The target was the yippee-like protein from Mesangiospermae: MAELVGPRVYSCCNCRNHVCLHDDIISKAFQGRNGRAFLFSHAMNIVVGPKEDRQLITGLHTVADIYCRDCREVLGWKYERAYEETQKYKEGKFIFEKSKIVKENW

The starting binder was a nanobody (VHH): EVQLLESGGGEVQPGGSLRLSCAASGFTFSSAVMSWYRQAPGKQREWVSTITPEGRTRYAESVKGRFTISRDNAKNTLYLQMSSLRAEDTAVYYCAAWEVTGSYYVVKDYWGQGTLVTVKP

The two are predicted to dock like this:
Amino acid sequence: MAELVGPRVYSCCNCRNHVCLHDDIISKAFQGRNGRAFLFSHAMNIVVGPKEDRQLITGLHTVADIYCRDCREVLGWKYERAYEETQKYKEGKFIFEKSKIVKENW
Amino acid sequence: EVQLLESGGGEVQPGGSLRLSCAASGFTFSSAVMSWYRQAPGKQREWVSTITPEGRTRYAESVKGRFTISRDNAKNTLYLQMSSLRAEDTAVYYCAAWEVTGSYYVVKDYWGQGTLVTVKP
């Protein structure tokens, strides 16, 4: 039997540090400032920057940029708080911009 | 007061070696993510290498195999051993630290003043 099956990993575009898993995608229907973005339930090997409030089309949110822990590349943001009840599913979740991550061996 | 004091820069011939040091104080060195960056004249600062508190190392592709990052937590000192130096390695080299708390949150981002490395043409 094949032993090639493992988690599908995305890596930082700059240093190839592993930052998120394909199987943790909640939604592909997000947009970053420079293209498509995916919402993930988990992130690894990142750090979270200062909080800031943003007025989005879906309402007021508190977000923080996320950075690759190793090379400090900005990879997306974390939703810290959503003020509209219909948007609270985002809280604690991570946006990775598609242009900032690459598939690692898949 | 946090201090990051780089030393060890200087002039070298192509193919030569230098060892950079960064003496750190004023924060918990052993739990910080430590990095080297460099900035050539007229260029943006670029990442060179990182060593985590757990000892995991990463390198920019341009320096992999030539540079070695290390740390001595007992002496609160970060090192960069540079070998096979090339003209394009000429830059001011900066020591940087991320002090992190909890799972992810950056407490402070600290930078040194830099040390100049010049590789003669």
């Amino acid at each position: 039997m094949a032993e090639l099956v493992g988690p599908r990993v995305y890596s930082c575009c700059n240093c190839r540090n592993h930052v998120c898993l394909h199987d943790d995608i909640i939604s592909k229907a997000f947009q970053g400032r420079n293209g498509r973005a995916f919402l993930f339930s988990h992130a690894m090997n990142i750090v979270v920057g200062p909080k800031e409030d943003r007025q989005l089309i879906t309402g007021l949110h508190t977000v923080a940029d996320i950075y690759c822990r190793d090379c400090r590349e900005v990879l997306g943001w974390k939703y810290e708080r959503a003020y509209e009840e219909t948007q609270k599913y985002k809280e604690g979740k991570f946006i990775f911009e598609k242009s900032k991550i690459v598939k690692e061996n898949w | 007061e946090v201090q990051l004091l780089e030393s060890g820069g200087g002039e070298v011939q192509p193919g030569g070696s230098l060892r950079l040091s960064c003496a750190a104080s004023g924060f918990t060195f052993s739990s910080a993510v430590m990095s080297w960056y460099r900035q050539a004249p007229g260029k943006q600062r670029e990442w060179v290498s990182t060593i985590t508190p757990e000892g995991r190392t990463r390198y920019a592709e341009s320096v992999k195999g030539r540079f070695t990052i290390s740390r001595d937590n007992a002496k609160n000192t970060l090192y960069l051993q540079m070998s096979s130096l090339r003209a394009e390695d000429t830059a001011v080299y900066y020591c940087a630290a991320w002090e992190v708390t909890g799972s992810y949150y950056v407490v402070k981002d600290y930078w040194g003043q830099g040390t100049l490395v010049t590789v003669k043409p």

The site comprised a target strand bearing I46, V47 and V48, the nearby K78, E80 and F94, and loops around C15 and from R69 to R72. The binder's CDR3 lay along the strand, while CDR2 and the framework faced the loops. Numbering is sequential along each chain and follows no antibody scheme. All structures and changes in binding were computed, and none was measured.

## Mutant 1: T50N, P53L, E54Q

In CDR2, T50 hydrogen-bonded to the backbone of target D70, while P53 grazed target R69 and E54 formed a salt bridge with it. The mutant ranked far lower than its parent, the starting design, and could not be placed reliably. Losing the charge pair or the threonine's fit may have contributed, but the effects were not separable.

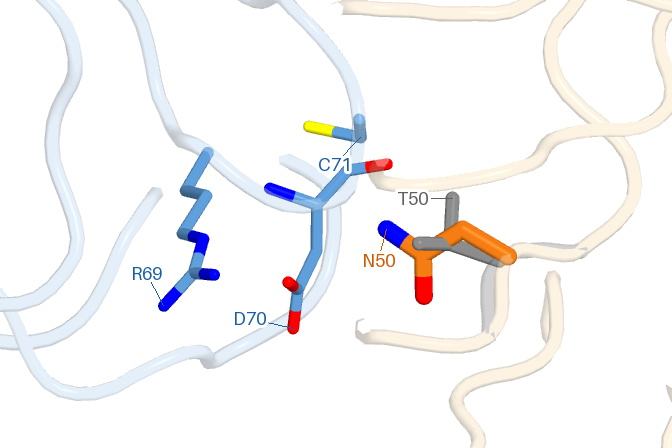
T50N laid onto the parent's pose, with the old side chain gray, the new one orange and target R69, D70 and C71 blue. The close-ups each come from a single predicted structure, whose polar contacts are dashed; the text goes by what most predictions agree on, which may be fewer bonds.

## Mutant 2: T52Y, Y105W, V106I

Binder T52 lightly contacted target D70. In CDR3, Y105 hydrogen-bonded to target K78 and E80, and V106 lay against target V47, pairing its backbone with V48. The calculation strongly disfavored the mutant and gave no dependable structure. Three larger side chains may have crowded the interface, and tryptophan lacks the tyrosine hydroxyl.

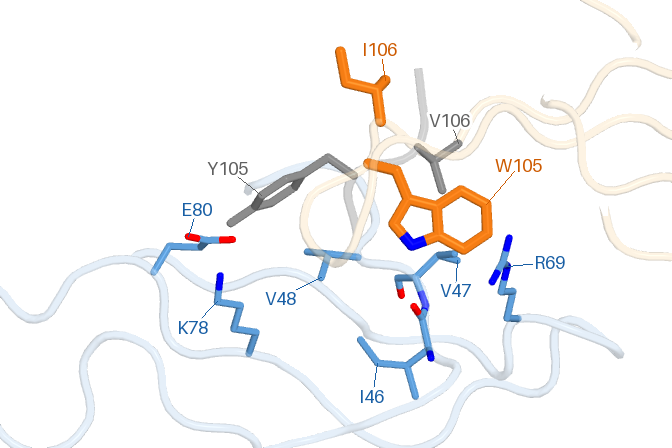
Y105W and V106I laid onto the parent's pose near target V47, V48, K78 and E80.

## Mutant 3: S103T

S103, in CDR3, had no persistent contact with the target. The ranking was essentially unchanged, and the parent was kept. Threonine also found no steady partner, so its extra methyl group probably mattered little.

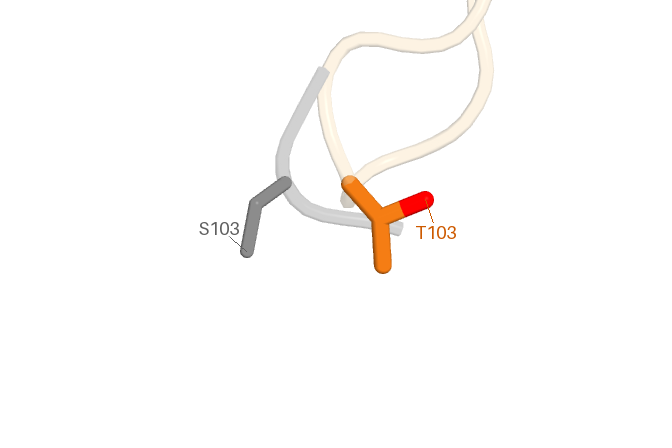
S103T, with no target residue near enough to draw.

## Mutant 4: T52H

The short side chain of T52 in CDR2 only brushed target D70. With histidine, the modelled interface improved, and this mutant became the parent. H52 rested against target R69 and hydrogen-bonded to both R69 and D70. Binder W47 also gained contact with target D70, and binder R58 a hydrogen bond to the target's C15 backbone. The imidazole, which can donate and accept hydrogen bonds, probably suited these adjacent basic and acidic residues.

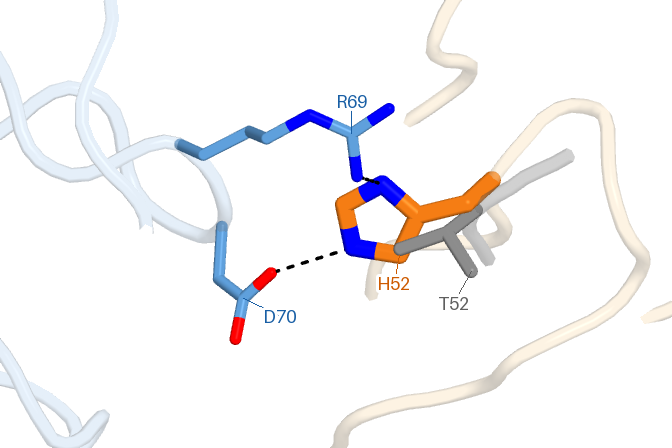
T52H beside target R69 and D70.

## Mutant 5: V33T, S35D, E54D

In CDR1, V33 and S35 made marginal contact with target R69 and D70, respectively, while E54 in CDR2 now had no steady partner. The mutant ranked far below the parent. Its placement was uncertain; repulsion between the new D35 and target D70 was one possible cause.

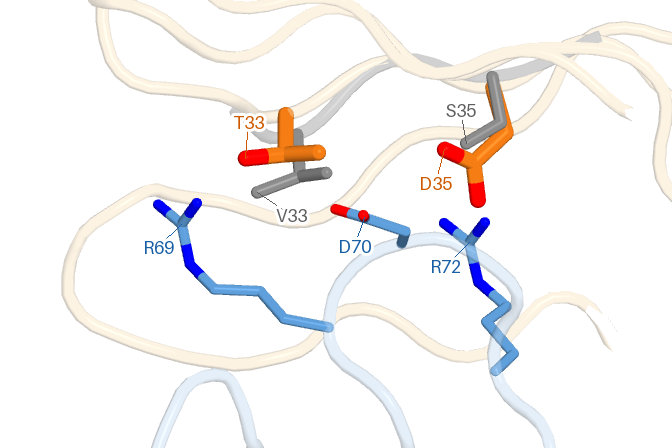
S35D and V33T laid onto the parent's pose near target R69, D70 and R72.

## Mutant 6: T50H, R56I, R58N

All three CDR2 residues engaged target D70, T50 through a hydrogen bond to its backbone and the arginines through salt bridges. The modelled interface deteriorated. The binder adopted a different pose, with H50 at target D23 and D24, I56 against target S41 and H42, and N58 bonded to the D23 backbone. Removing so many partners of D70 probably released the original loop.

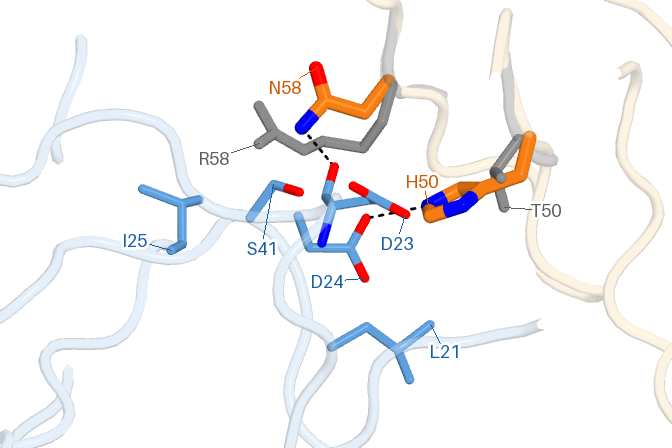
R58N and T50H near target D23, D24 and S41, with the parent laid onto the new pose.

## Mutant 7: S103T

This CDR3 mutation recurred in the parent carrying H52, where S103 still lacked a steady target contact. The calculation was again indifferent, and the parent stayed. T103 likewise made no lasting contact.

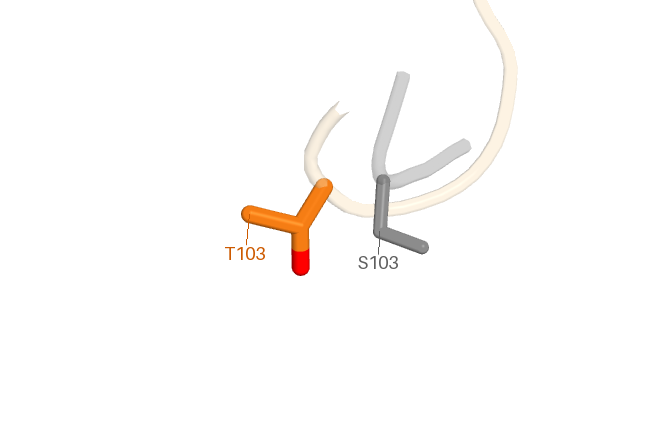
S103T, with no target residue in drawing range.

## Mutant 8: T50N, W98D, Y104W

Binder T50 bonded to the target's D70 backbone. In CDR3, W98 lay across target V47, Y67, C68, R69 and R72, and Y104 paired its backbone with target V48. The combination was strongly disfavored, and no convincing complex emerged. Placing a carboxylate on a partly nonpolar surface may have been costly, although the other mutations could also have contributed.

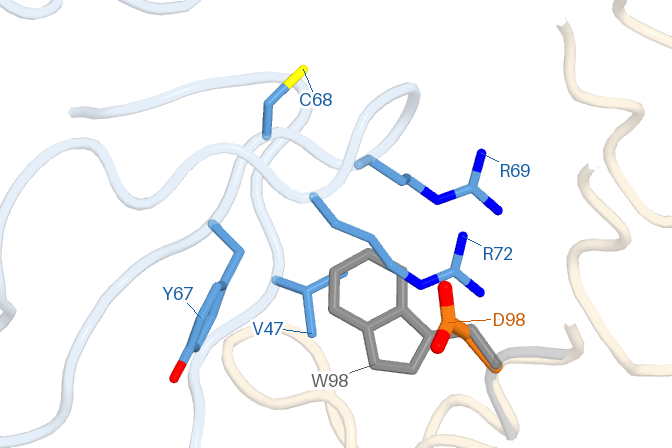
W98D laid onto the parent's pose near target V47, Y67, R69 and R72.

## Mutant 9: W98V

Here valine alone replaced the CDR3 tryptophan that spanned target V47, Y67, C68, R69 and R72. The mutant ranked far lower and had no reliable pose. In this parent, the smaller side chain may have left a gap that the loop could not accommodate.

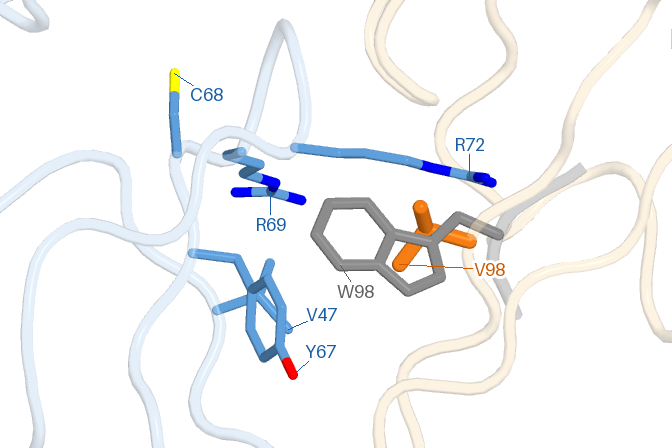
W98V beside target V47, Y67, R69 and R72.

## Mutant 10: W98V, S103T, K108G

The same replacement of the broadly contacting W98 came with mutations at S103 and K108, CDR3 residues without steady target contacts. This mutant ranked higher and became the parent, carrying all three mutations forward. V98 touched only target R72, and neither T103 nor G108 had a steady partner, so the contacts did not explain the gain. Glycine may have let CDR3 settle around the valine, but K108G was never tested alone.

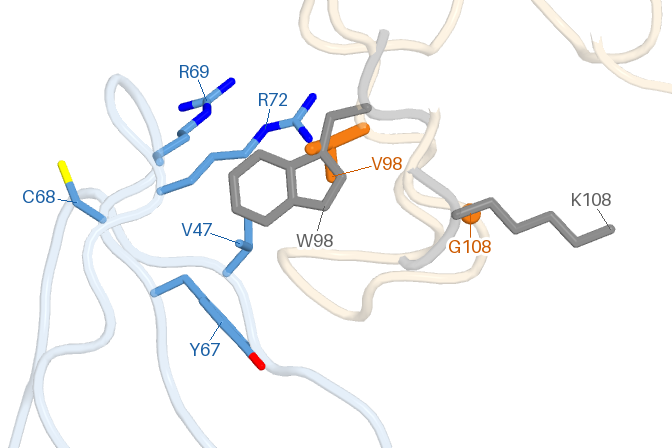
W98V and K108G with target V47, Y67, R69 and R72.

## Mutant 11: R58Y

R58 in CDR2 formed a salt bridge with target D70, lay against target N17 and hydrogen-bonded to the C15 backbone. The modelled interface deteriorated sharply with tyrosine, leaving the binder's position unresolved. A neutral ring presumably could not replace the long, charged side chain linking both target loops.

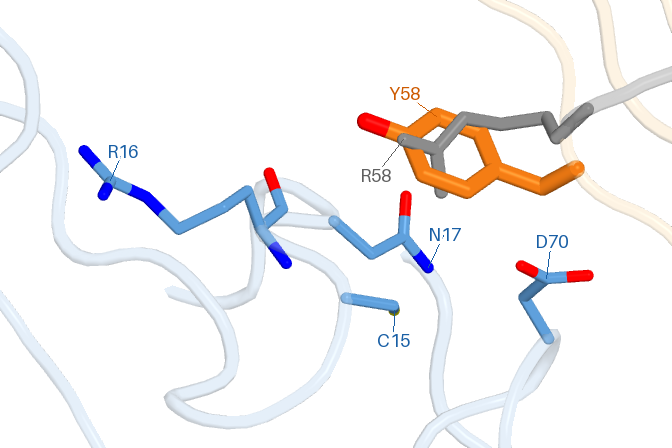
R58Y beside target C15, R16, N17 and D70.

## Mutant 12: R58V, V106Y, Y110Q

Binder R58 bridged target C15 and D70. In CDR3, V106 lay against target V47 and V48, and Y110 grazed target R72. The mutant fell far below the parent, without a trustworthy pose. Lost charge at position 58 and added bulk beside the strand were plausible causes, though Y110Q could also have mattered.

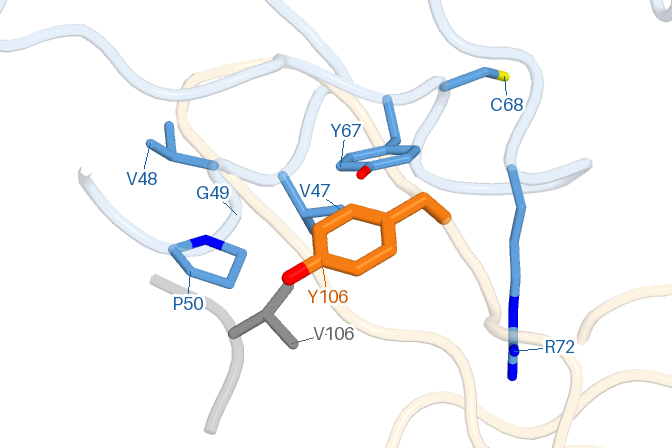
V106Y laid onto the parent's pose near target V47, V48 and Y67.

## Mutant 13: T50Y, A96Y, D109Y

Binder T50 contacted target D70, while in CDR3, A96 skirted target R72 and D109 formed a salt bridge with it. The three tyrosines were heavily disfavored. No arrangement was predicted with confidence, perhaps because the rings crowded the target loop and R72 lost its acidic partner.

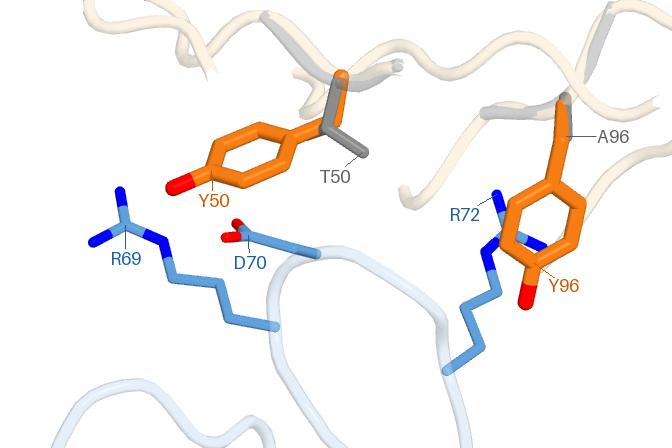
T50Y and A96Y laid onto the parent's pose near target R69, D70 and R72.

## Mutant 14: Y110Q

Y110, at the end of CDR3, had only a glancing contact with target R72. Glutamine ranked far lower and yielded no dependable complex. So slight a contact did not account for this; the aromatic ring may instead have supported the conformation of CDR3.

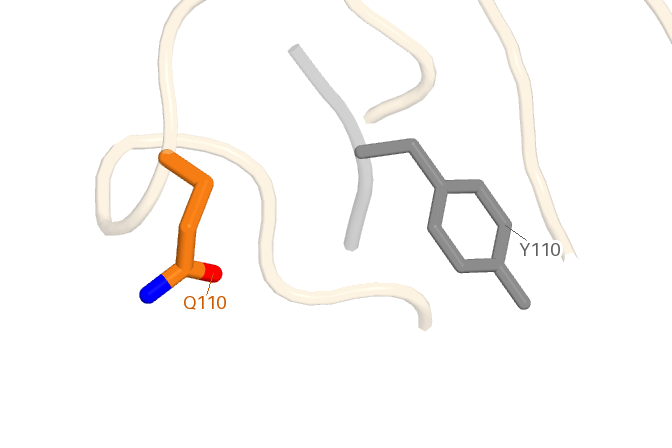
Y110Q laid onto the parent's pose, with no target residue near enough to draw.

## Mutant 15: R58E

This mutation reversed the charge of the CDR2 arginine that engaged target C15, N17 and D70. The calculation strongly disfavored it and settled on no clear pose. Glutamate would be expected to repel D70 and could not donate a hydrogen bond to the C15 backbone.

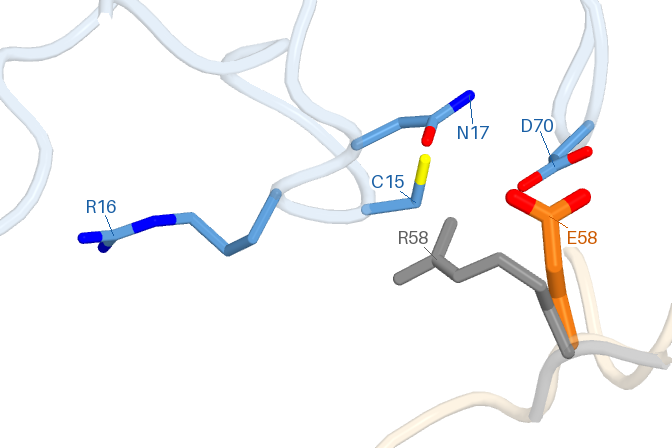
R58E laid onto the parent's pose near target C15, N17 and D70.

## Mutant 16: V33I

V33 in CDR1 only just reached target R69 and R72. Isoleucine improved the modelled interface, and the mutant became the parent. I33 made fuller contact with R69, suggesting that one extra carbon filled space beside the arginine's aliphatic stem.

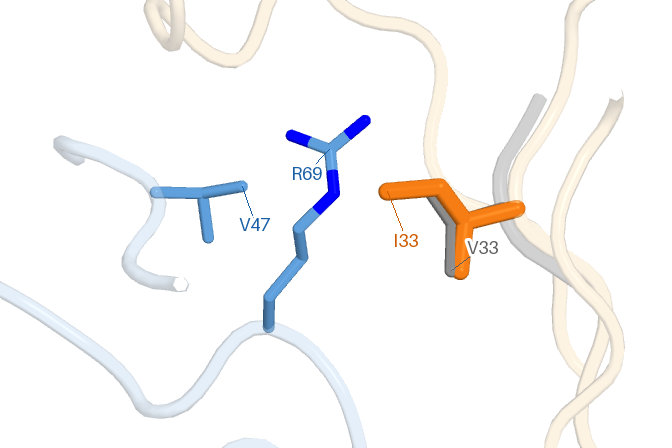
V33I beside target V47 and R69.

## Mutant 17: R58H, Y104D, Y105A

Binder R58 linked target C15 and D70. In CDR3, Y104 covered target I46, V48 and F94, and Y105 lay against target V48 while hydrogen-bonding to K78 and E80. The ranking dropped steeply, and the binder could not be positioned reliably. The mutations probably disrupted the loop contacts and the aromatic cover of the strand together.

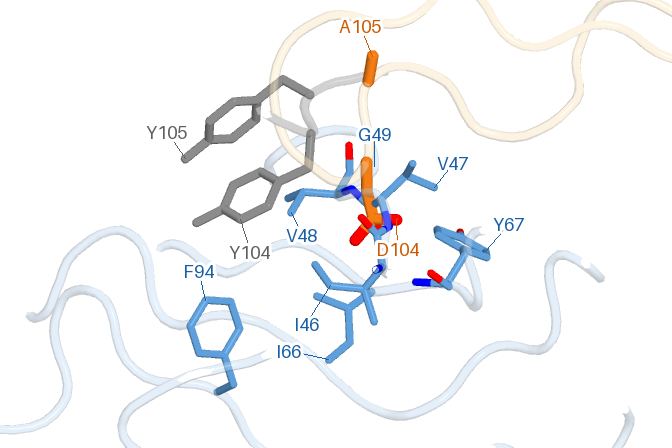
Y104D and Y105A laid onto the parent's pose near target I46, V48 and F94.

## Mutant 18: R58Q

Neutral, polar glutamine replaced the CDR2 arginine contacting target C15, N17 and D70. The mutant ranked far lower. The pose shifted, and Q58 still touched D70 but lacked the salt bridge and the bond to C15. Together with the tyrosine and glutamate results, this suggested that the position needed arginine's charge and reach.

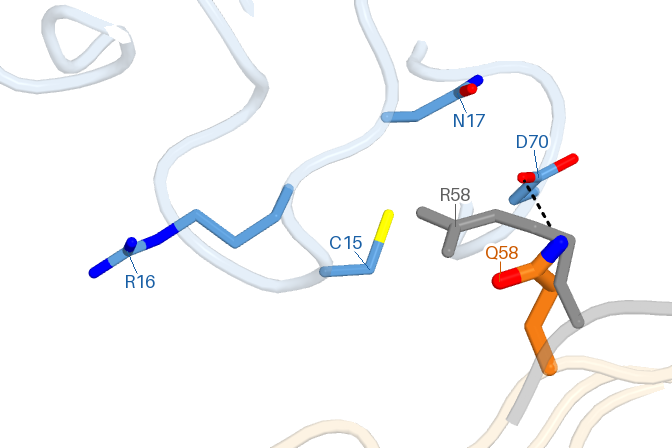
R58Q beside target C15, R16, N17 and D70.

## Mutant 19: D109E

D109 in CDR3 formed a salt bridge with target R72. Lengthening it left the ranking about level, and the parent was retained. E109 kept the bridge, and the backbone of binder T103 gained a hydrogen bond to target R69. Either acid apparently sufficed.

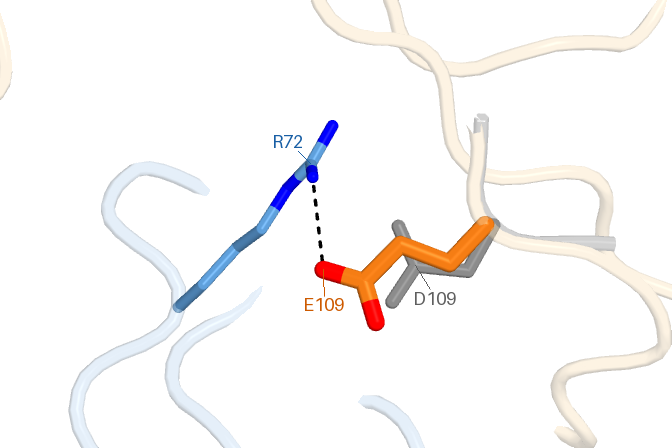
D109E beside target R72.

## The resulting design

Mutant 16 was the best design overall. It carried V33I, T52H, W98V, S103T and K108G, ranked far higher than the start and had a confidently predicted interface.

Its sequence was: EVQLLESGGGEVQPGGSLRLSCAASGFTFSSAIMSWYRQAPGKQREWVSTIHPEGRTRYAESVKGRFTISRDNAKNTLYLQMSSLRAEDTAVYYCAAVEVTGTYYVVGDYWGQGTLVTVKP

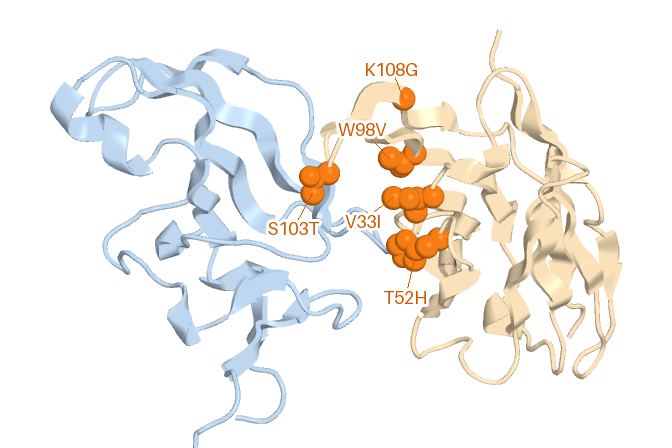
The final complex, with the target pale blue, the binder pale orange and side chains differing from the start as orange spheres.

At the target's loops, the predictions favored a binder that surrounded D70 with polar partners: arginine at position 58, histidine at 52 and the retained threonine at 50. Isoleucine at binder position 33 suited target R69, and either acid at 109 paired with target R72. Framework Y37 and W47 bonded to the same loop's backbone but were never varied.

Along the target strand, the favored designs paired the backbones of binder Y104 and V106 with V48, covered the nonpolar surface with their side chains, and offered Y105 to target K78 and E80. These binder positions were mutated only in combinations, so their individual requirements remained less certain.

The calculation argued against replacing binder R58 or exchanging Y110 for glutamine, and it accepted valine at 98 only alongside S103T and K108G. More tentatively, it disfavored new acids near target D70 or the nonpolar strand, and bulky rings at binder positions 50, 96 and 106.